# Design review: a nanobody against a TusA-related sulfurtransferase

Target, a TusA-related sulfurtransferase from Gammaproteobacteria: MQHTPTETEITELLDASGLSCPLPLLKAKQALSQMAPGEVLKVIATDAGSVRDFRVYVDNSDHEMVDSFTEGECYIHIIRRGKVMQKGSKSLNA

Starting binder, a 114-residue nanobody (VHH): QVQLVESGGGLVQVGGSLRLSCVVSGSISSTYVVGWYRQAPGKRREMVADITSRDITLYAGSVKGRFTISRDNAKKTSYLQMNNVKPEDTGVYYCRLGQFRLYWGQGTQVTVSS

A model of the two together, with the target as the first chain:
């Protein structure tokens, strides 16, 4: 069963459509680092590799995967920003 | 500053068609998602459709095959073509633009009558 959280819960939106891995994750890390704890990011991706990338990243973070599902050509990742602030704005995937 | 103005709402009969427009004005980047959302009385605002900067579309299951979202970047305008409308489609339709921050229009009423 697929479902989408209510749109009033989404705080930020990241358009990662057309981007190949690892770019969707890198951009999502940057977005999350600029968000306050509890805010919700919706990521729209089109690369299937993003599913594993986001699962691994969120599972190893203080963030919450609110939902992750497929809709048409897109892989949707809805992530609540955790309480622990990501260190700085520097990229960890140089 | 970004502003969104919806138009095209009104009364439409069950099974009929209606086209909504959303004009975006102000300073926006070239990479944004524009979408349509609706709210019926007493219900939460729900997603209807989104279209990405690469013209990839997303639809709620309840409107798939009946509604079509499109965008004209030169005119900074998004369209929602509503076909074969049903009573459950009644509500206020909001345009939303997202480029990290979210911007909402004031809404346009769509009323489906028999």
């Amino acid at each position: 069963m697929q479902h989408t959280p209510t749109e009033t819960e989404i705080t930020e939106l990241l358009d990662a459509s057309g981007l190949s891995c690892p770019l969707p994750l890198l951009k999502a890390k940057q977005a999350l680092s600029q968000m306050a704890p509890g805010e919700v990011l919706k990521v729209i991706a089109t690369d299937a590799g993003s599913v594993r990338d986001f699962r691994v990243y969120v599972d190893n973070s203080d963030h919450e995967m609110v939902d992750s599902f497929t809709e048409g050509e897109c892989y949707i990742h809805i992530i609540r920003r955790g309480k622990v602030m990501q260190k700085g704005s520097k990229s960890l995937n140089a | 500053q970004v502003q969104l103005v919806e138009s095209g709402g009104g009364l439409v009969q069950v099974g009929g068609s209606l086209r909504l427009s959303c004009v975006v004005s102000g300073s926006i980047s070239s990479t944004y998602v524009v979408g349509w959302y609706r709210q019926a009385p007493g219900k939460r605002r729900e997603m209807v459709a989104d279209i990405t900067s690469r013209d990839i579309t997303l639809y709620a299951g309840s409107v798939k095959g009946r509604f079509t979202i499109s965008r004209d970047n030169a005119k900074k305008t998004s369209y929602l073509q509503m076909n074969n409308v049903k009573p459950e489609d009644t509500g206020v339709y909001y345009c939303r633009l997202g480029q990290f921050r979210l911007y909402w229009g004031q809404g346009t009423q769509v009323t489906v009558s028999s």

The site lay mainly on the target's strands and neighbouring loops. The binder's CDR2 covered target D15, S17, I44 and the patch around C74, while CDR3 ran along target I10 to L13. Numbering is sequential along each chain and follows no antibody scheme; residues belong to the binder unless marked as the target's.

All structures and effects on binding were computed, and none was measured. Each trial was built on the baseline, the best design up to that point, and compared with it.

## Trial 1: R54->T, I56->H and T57->I

With R54->T, I56->H and T57->I engineered into CDR2, the target was predicted to find the binder a far tighter partner. R54 had rested against target S17 and G18, whereas T54 hydrogen-bonded to that serine. H56 kept the isoleucine's contact with target T46 but met target E73 in place of C74. Position 57 made no lasting contact in either form. Compact polar groups may have suited these loops, though the trial did not separate the replacements. All three entered the baseline.

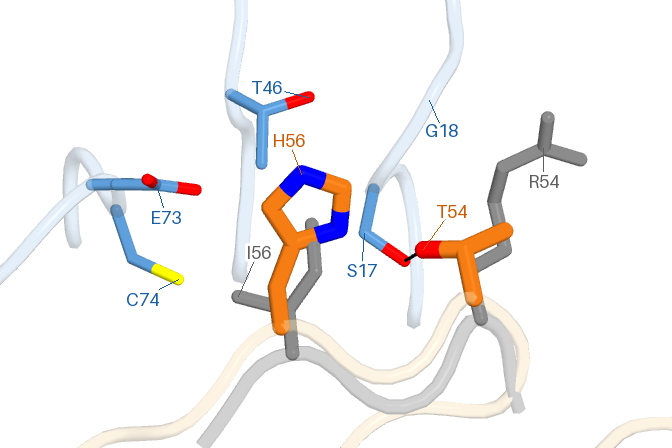
I56->H and R54->T, with old side chains in gray, new ones in orange, and target S17, G18, T46, E73 and C74 in blue. In every panel, a dashed line is a polar contact in that particular model; the text counts only contacts that most of the models share.

## Trial 2: Y59->S

In terms of predicted binding, Y59->S was an improvement over the baseline. At this CDR2 position, both residues only grazed target E71. Elsewhere, H56 gained a hydrogen bond to target E73, while target K42 lost both its salt bridge with binder D50 and its like-charge proximity to binder R96. The benefit of removing the ring was therefore probably indirect. S59 was carried forward.

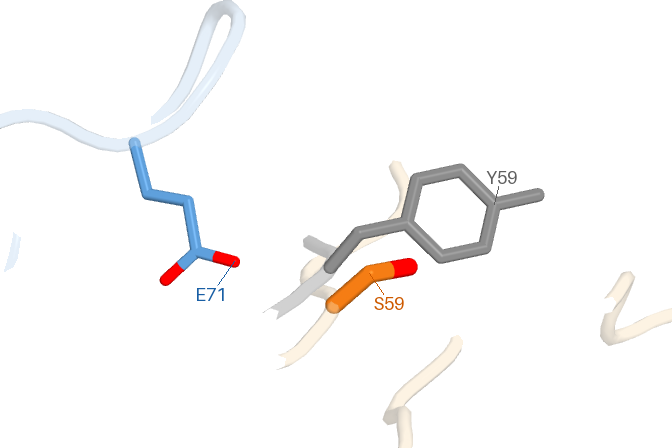
Y59->S beside target E71.

## Trial 3: T52->Q, L58->D and G98->L

For binding to the target, T52->Q, L58->D and G98->L were together predicted to be highly detrimental. No reliable pose emerged, and the set was dropped. In the baseline, T52 had hydrogen-bonded to target S17, L58 had covered target I44, E71, C74 and I76, and G98 had brushed target L13. An aspartate on a largely hydrophobic patch beside a glutamate was one plausible cause, as was added bulk at the other positions.

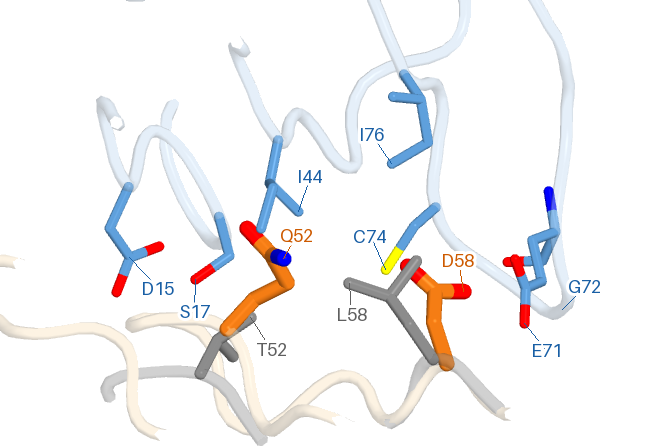
L58->D and T52->Q laid onto the earlier pose, near target S17, I44, E71, C74 and I76.

## Trial 4: F100->L

The binder bearing F100->L was predicted to stick to the target better than the baseline. This CDR3 residue kept its backbone-to-backbone hydrogen bond with target L13, while its side-chain contact moved from target A31, in a helix, to target L14, on the strand. Leucine may have fitted more snugly against the strand its backbone already held. L100 joined the baseline.

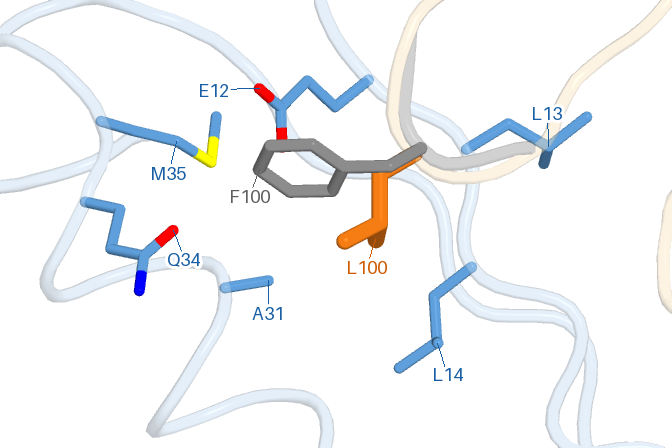
F100->L with target L13, L14 and A31.

## Trial 5: S53->A

With S53->A in CDR2, the target was expected to find the binder a much looser partner. Serine had hydrogen-bonded to target D15 through both backbone and side chain, and alanine kept only the backbone bond. Other contacts rearranged: D50 regained its salt bridge with target K42, and R96 lost its own with target E7. The hydroxyl appeared to be an important partner for the aspartate, and S53 stayed.

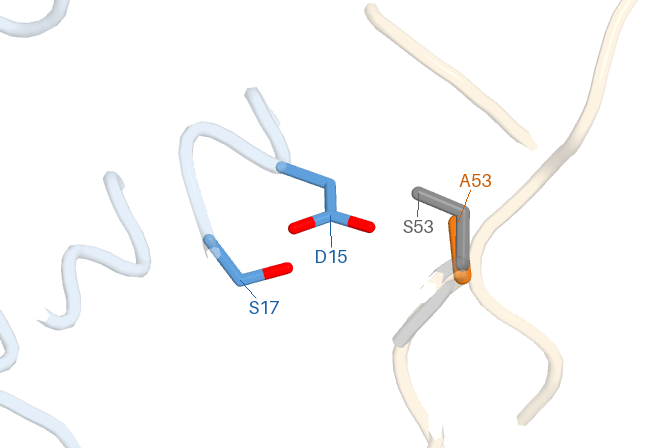
S53->A with target D15 and S17.

## Trial 6: T52->V

In terms of computed binding, T52->V was a large step backward. Threonine had lain against target S17 and I44 and hydrogen-bonded to the serine, but the variant could not be placed with confidence. Valine has nearly the same shape with a methyl in place of the hydroxyl, which pointed to the missing hydrogen bond. T52 was kept.

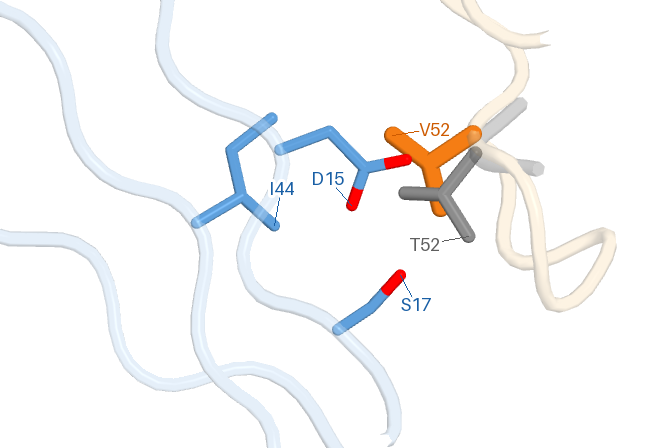
T52->V with target D15, S17 and I44.

## Trial 7: S53->N, T54->S and R96->E

For modelled binding, the combination of S53->N, T54->S and R96->E was strongly detrimental. It gave no dependable complex and was set aside. S53 and T54 had hydrogen-bonded to target D15 and S17 respectively, and R96 in CDR3 had formed a salt bridge with target E7. Reversing that charge could have introduced repulsion, although the CDR2 replacements may also have contributed.

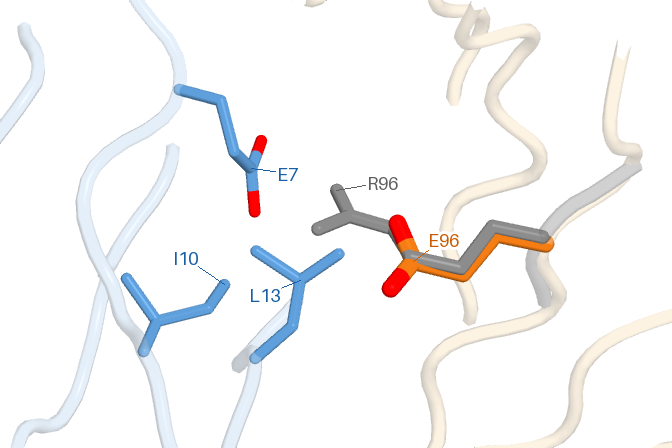
R96->E laid onto the earlier pose, with target E7, I10 and L13.

## Trial 8: L58->K

The binder bearing L58->K was predicted to hold the target less well than the baseline. Lysine formed a salt bridge with target E71 but gave up leucine's contacts with target I44, C74 and I76. V33 also lost touch with target I44. The charge pair apparently did not repay the lost hydrophobic packing, and L58 remained.

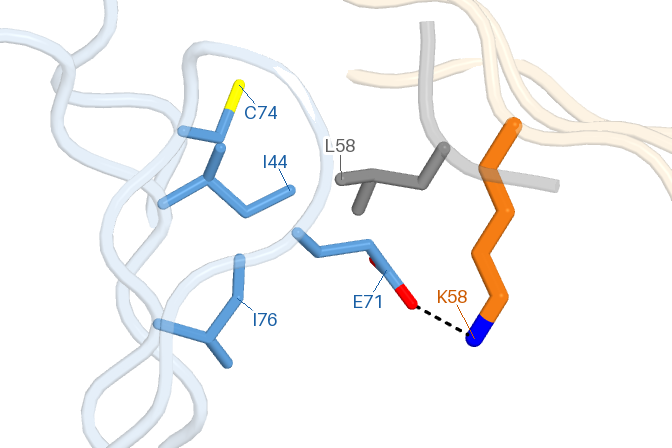
L58->K with target I44, E71, C74 and I76.

## Trial 9: T54->R

With T54->R restoring the starting residue, the target was predicted to find the binder a far looser partner. Threonine had both touched and hydrogen-bonded to target S17, whereas the variant had no trustworthy pose. This suggested that the short hydroxyl side chain had contributed to the gain in trial 1, though arginine had been accommodated in the starting design. T54 was retained.

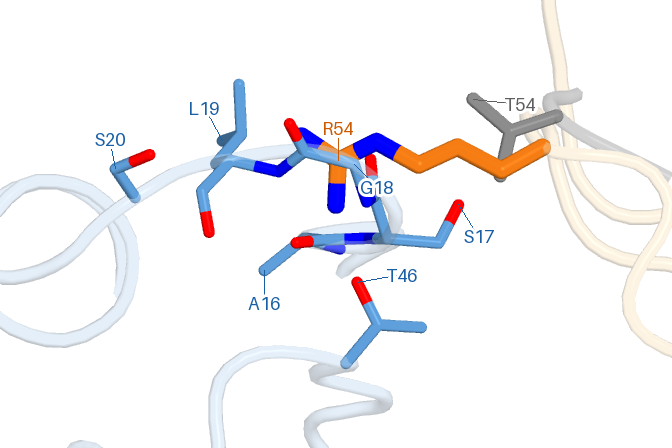
T54->R laid onto the earlier pose, near target S17, G18 and T46.

## Trial 10: G98->R

In terms of predicted binding, G98->R was a major step back from the baseline. Glycine in CDR3 had only skimmed target L13, and with arginine the binding geometry became uncertain. So faint a contact did not explain the loss; the loop may have lacked room for a long side chain. The replacement was discarded.

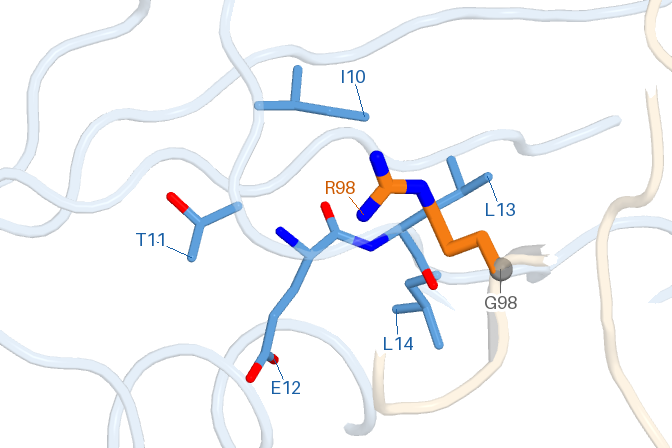
G98->R laid onto the earlier pose, alongside target I10 to L14.

## Trial 11: G98->E

For binding to the target, G98->E was computed to be severely detrimental, again without a reliable pose. Since opposite charges fared alike, glycine's small size or backbone freedom probably mattered more than charge. The leucine in trial 3 was consistent with that reading. G98 stayed.

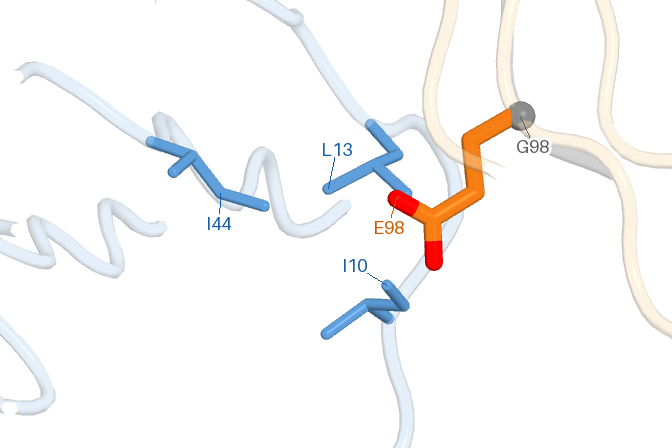
G98->E laid onto the earlier pose, with target I10, L13 and I44.

## Trial 12: Y32->W, L58->H and L100->W

The binder bearing Y32->W, L58->H and L100->W was expected to stick far worse than the baseline. It could not be positioned reliably and was not kept. Y32 in CDR1 had scarcely reached target D15, but L58 had covered the patch around target I44, and L100 had leaned on target L14. Rings may have fitted poorly where the leucines sat, though no single replacement could be blamed.

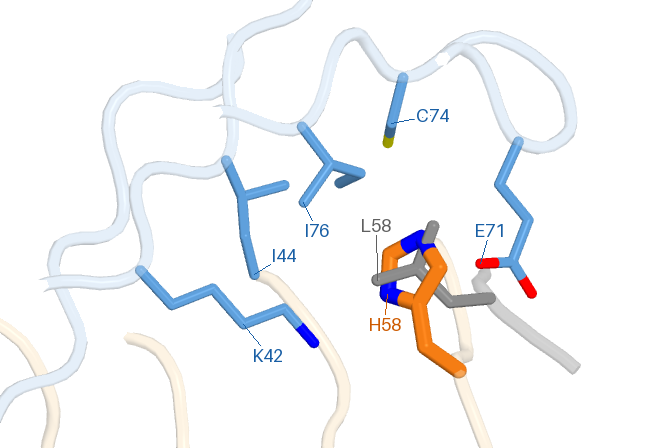
L58->H with target K42, I44, E71, C74 and I76.

## Trial 13: Y32->S, S59->Y and Q99->D

With Y32->S, S59->Y and Q99->D built in, the target was predicted to find the binder a much looser partner. All three old residues had been marginal contacts. S32 made no stable contact, Y59 gained a backbone hydrogen bond to target E71, and D99 in CDR3 lay along target L13 to D15, bonding to the latter's backbone. However, V33 lost target L13 and I44, and framework Y37 lost target E7. These losses may have outweighed the gains, and the baseline stood.

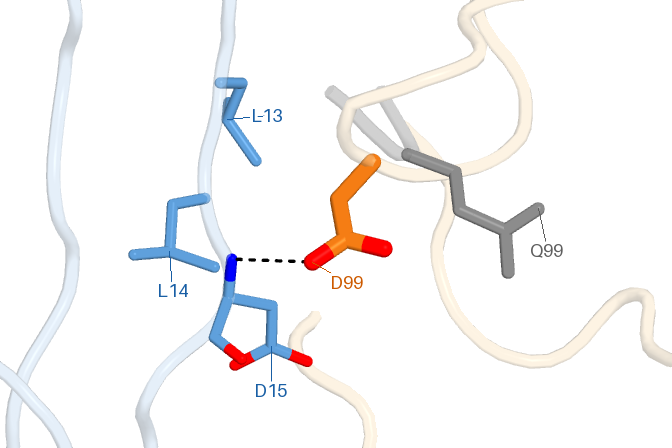
Q99->D with target L13, L14 and D15.

## Trial 14: H56->I, S59->Y and L100->F

In terms of modelled binding, the reversions H56->I, S59->Y and L100->F were a large step backward. I56 lacked histidine's hydrogen bond to target E73 and only brushed target T46 and C74. Position 59 remained peripheral, and F100 returned from target L14 to A31. The result agreed with the earlier gains without isolating position 56, and none of the reversions was adopted.

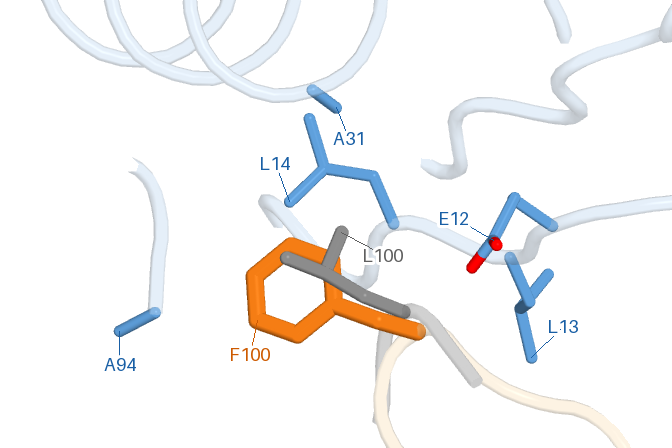
L100->F with target L13, L14 and A31.

## Trial 15: V33->L

For predicted binding, V33->L in CDR1 was highly detrimental. Valine had sat against target L13, D15 and I44, and leucine kept only the first two. The pose shifted, separating Y37 from target E7 and costing L100 its hold on target L13 and L14. One extra carbon was apparently enough to displace the binder. V33 was kept.

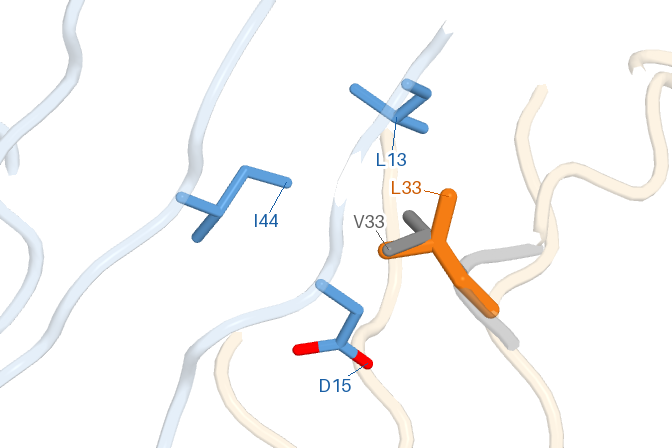
V33->L with target L13, D15 and I44.

## Trial 16: T52->S

The binder bearing T52->S was computed to stick worse than the baseline. Serine preserved the hydrogen bond to target S17 but lost the packing against target S17 and I44. Set beside the larger loss with valine, this suggested that threonine's hydroxyl mattered most and that its methyl also helped. T52 remained.

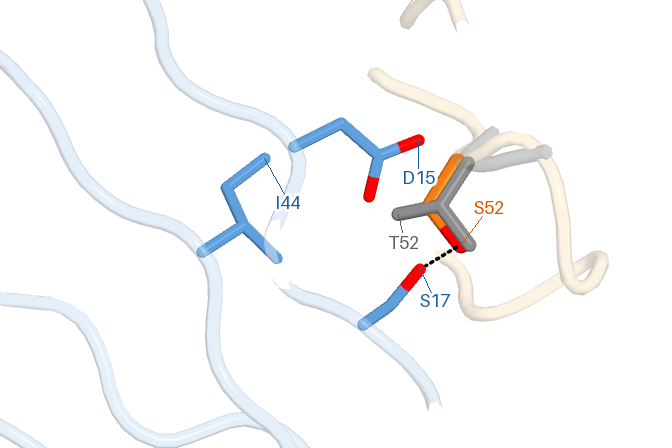
T52->S with target D15, S17 and I44.

## Trial 17: S59->D

With S59->D engineered in, the target was predicted to find the binder an essentially unchanged partner. Aspartate, like serine, hardly met target E71, which may explain why the like charge was tolerated. The baseline kept S59.

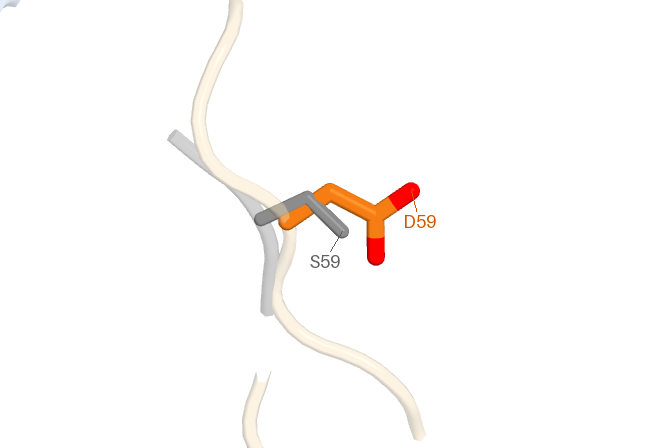
S59->D, with no target residue close enough to be drawn.

## The final design

The best design came from trial 4 and carried R54->T, I56->H, T57->I, Y59->S and F100->L. It was predicted to bind far better than the starting nanobody, through a confidently modelled interface.

Final sequence: QVQLVESGGGLVQVGGSLRLSCVVSGSISSTYVVGWYRQAPGKRREMVADITSTDHILSAGSVKGRFTISRDNAKKTSYLQMNNVKPEDTGVYYCRLGQLRLYWGQGTQVTVSS

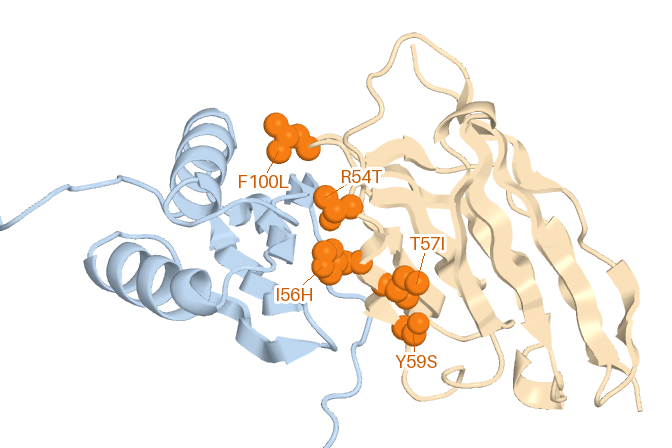
The final complex, with the target in pale blue, the binder in pale orange and the side chains that differ from the start as orange spheres.

## What this target wants from a binder

The predictions favored small hydroxyl side chains facing target D15 and S17: threonine at 52, serine at 53 and threonine at 54. Histidine at 56 supplied a hydrogen bond to target E73, although it was never tested alone.

For hydrophobic contacts, they favored closely sized aliphatic residues: V33 against target L13 and I44, L58 across target I44, C74 and I76, and L100 on target L14 with its backbone bonded to target L13. The final interface also included L102 along target I10, T11 and L13, Y37 and R96 at target E7, and a salt bridge from framework K64 to target E71. Position 98 did best as glycine, while 59 preferred serine to tyrosine and tolerated aspartate.

The predictions argued against adding bulk at 33 or 98, placing arginine at 54, removing the hydroxyl at 52 or 53, and trading the hydrophobic packing at 58 for a salt bridge.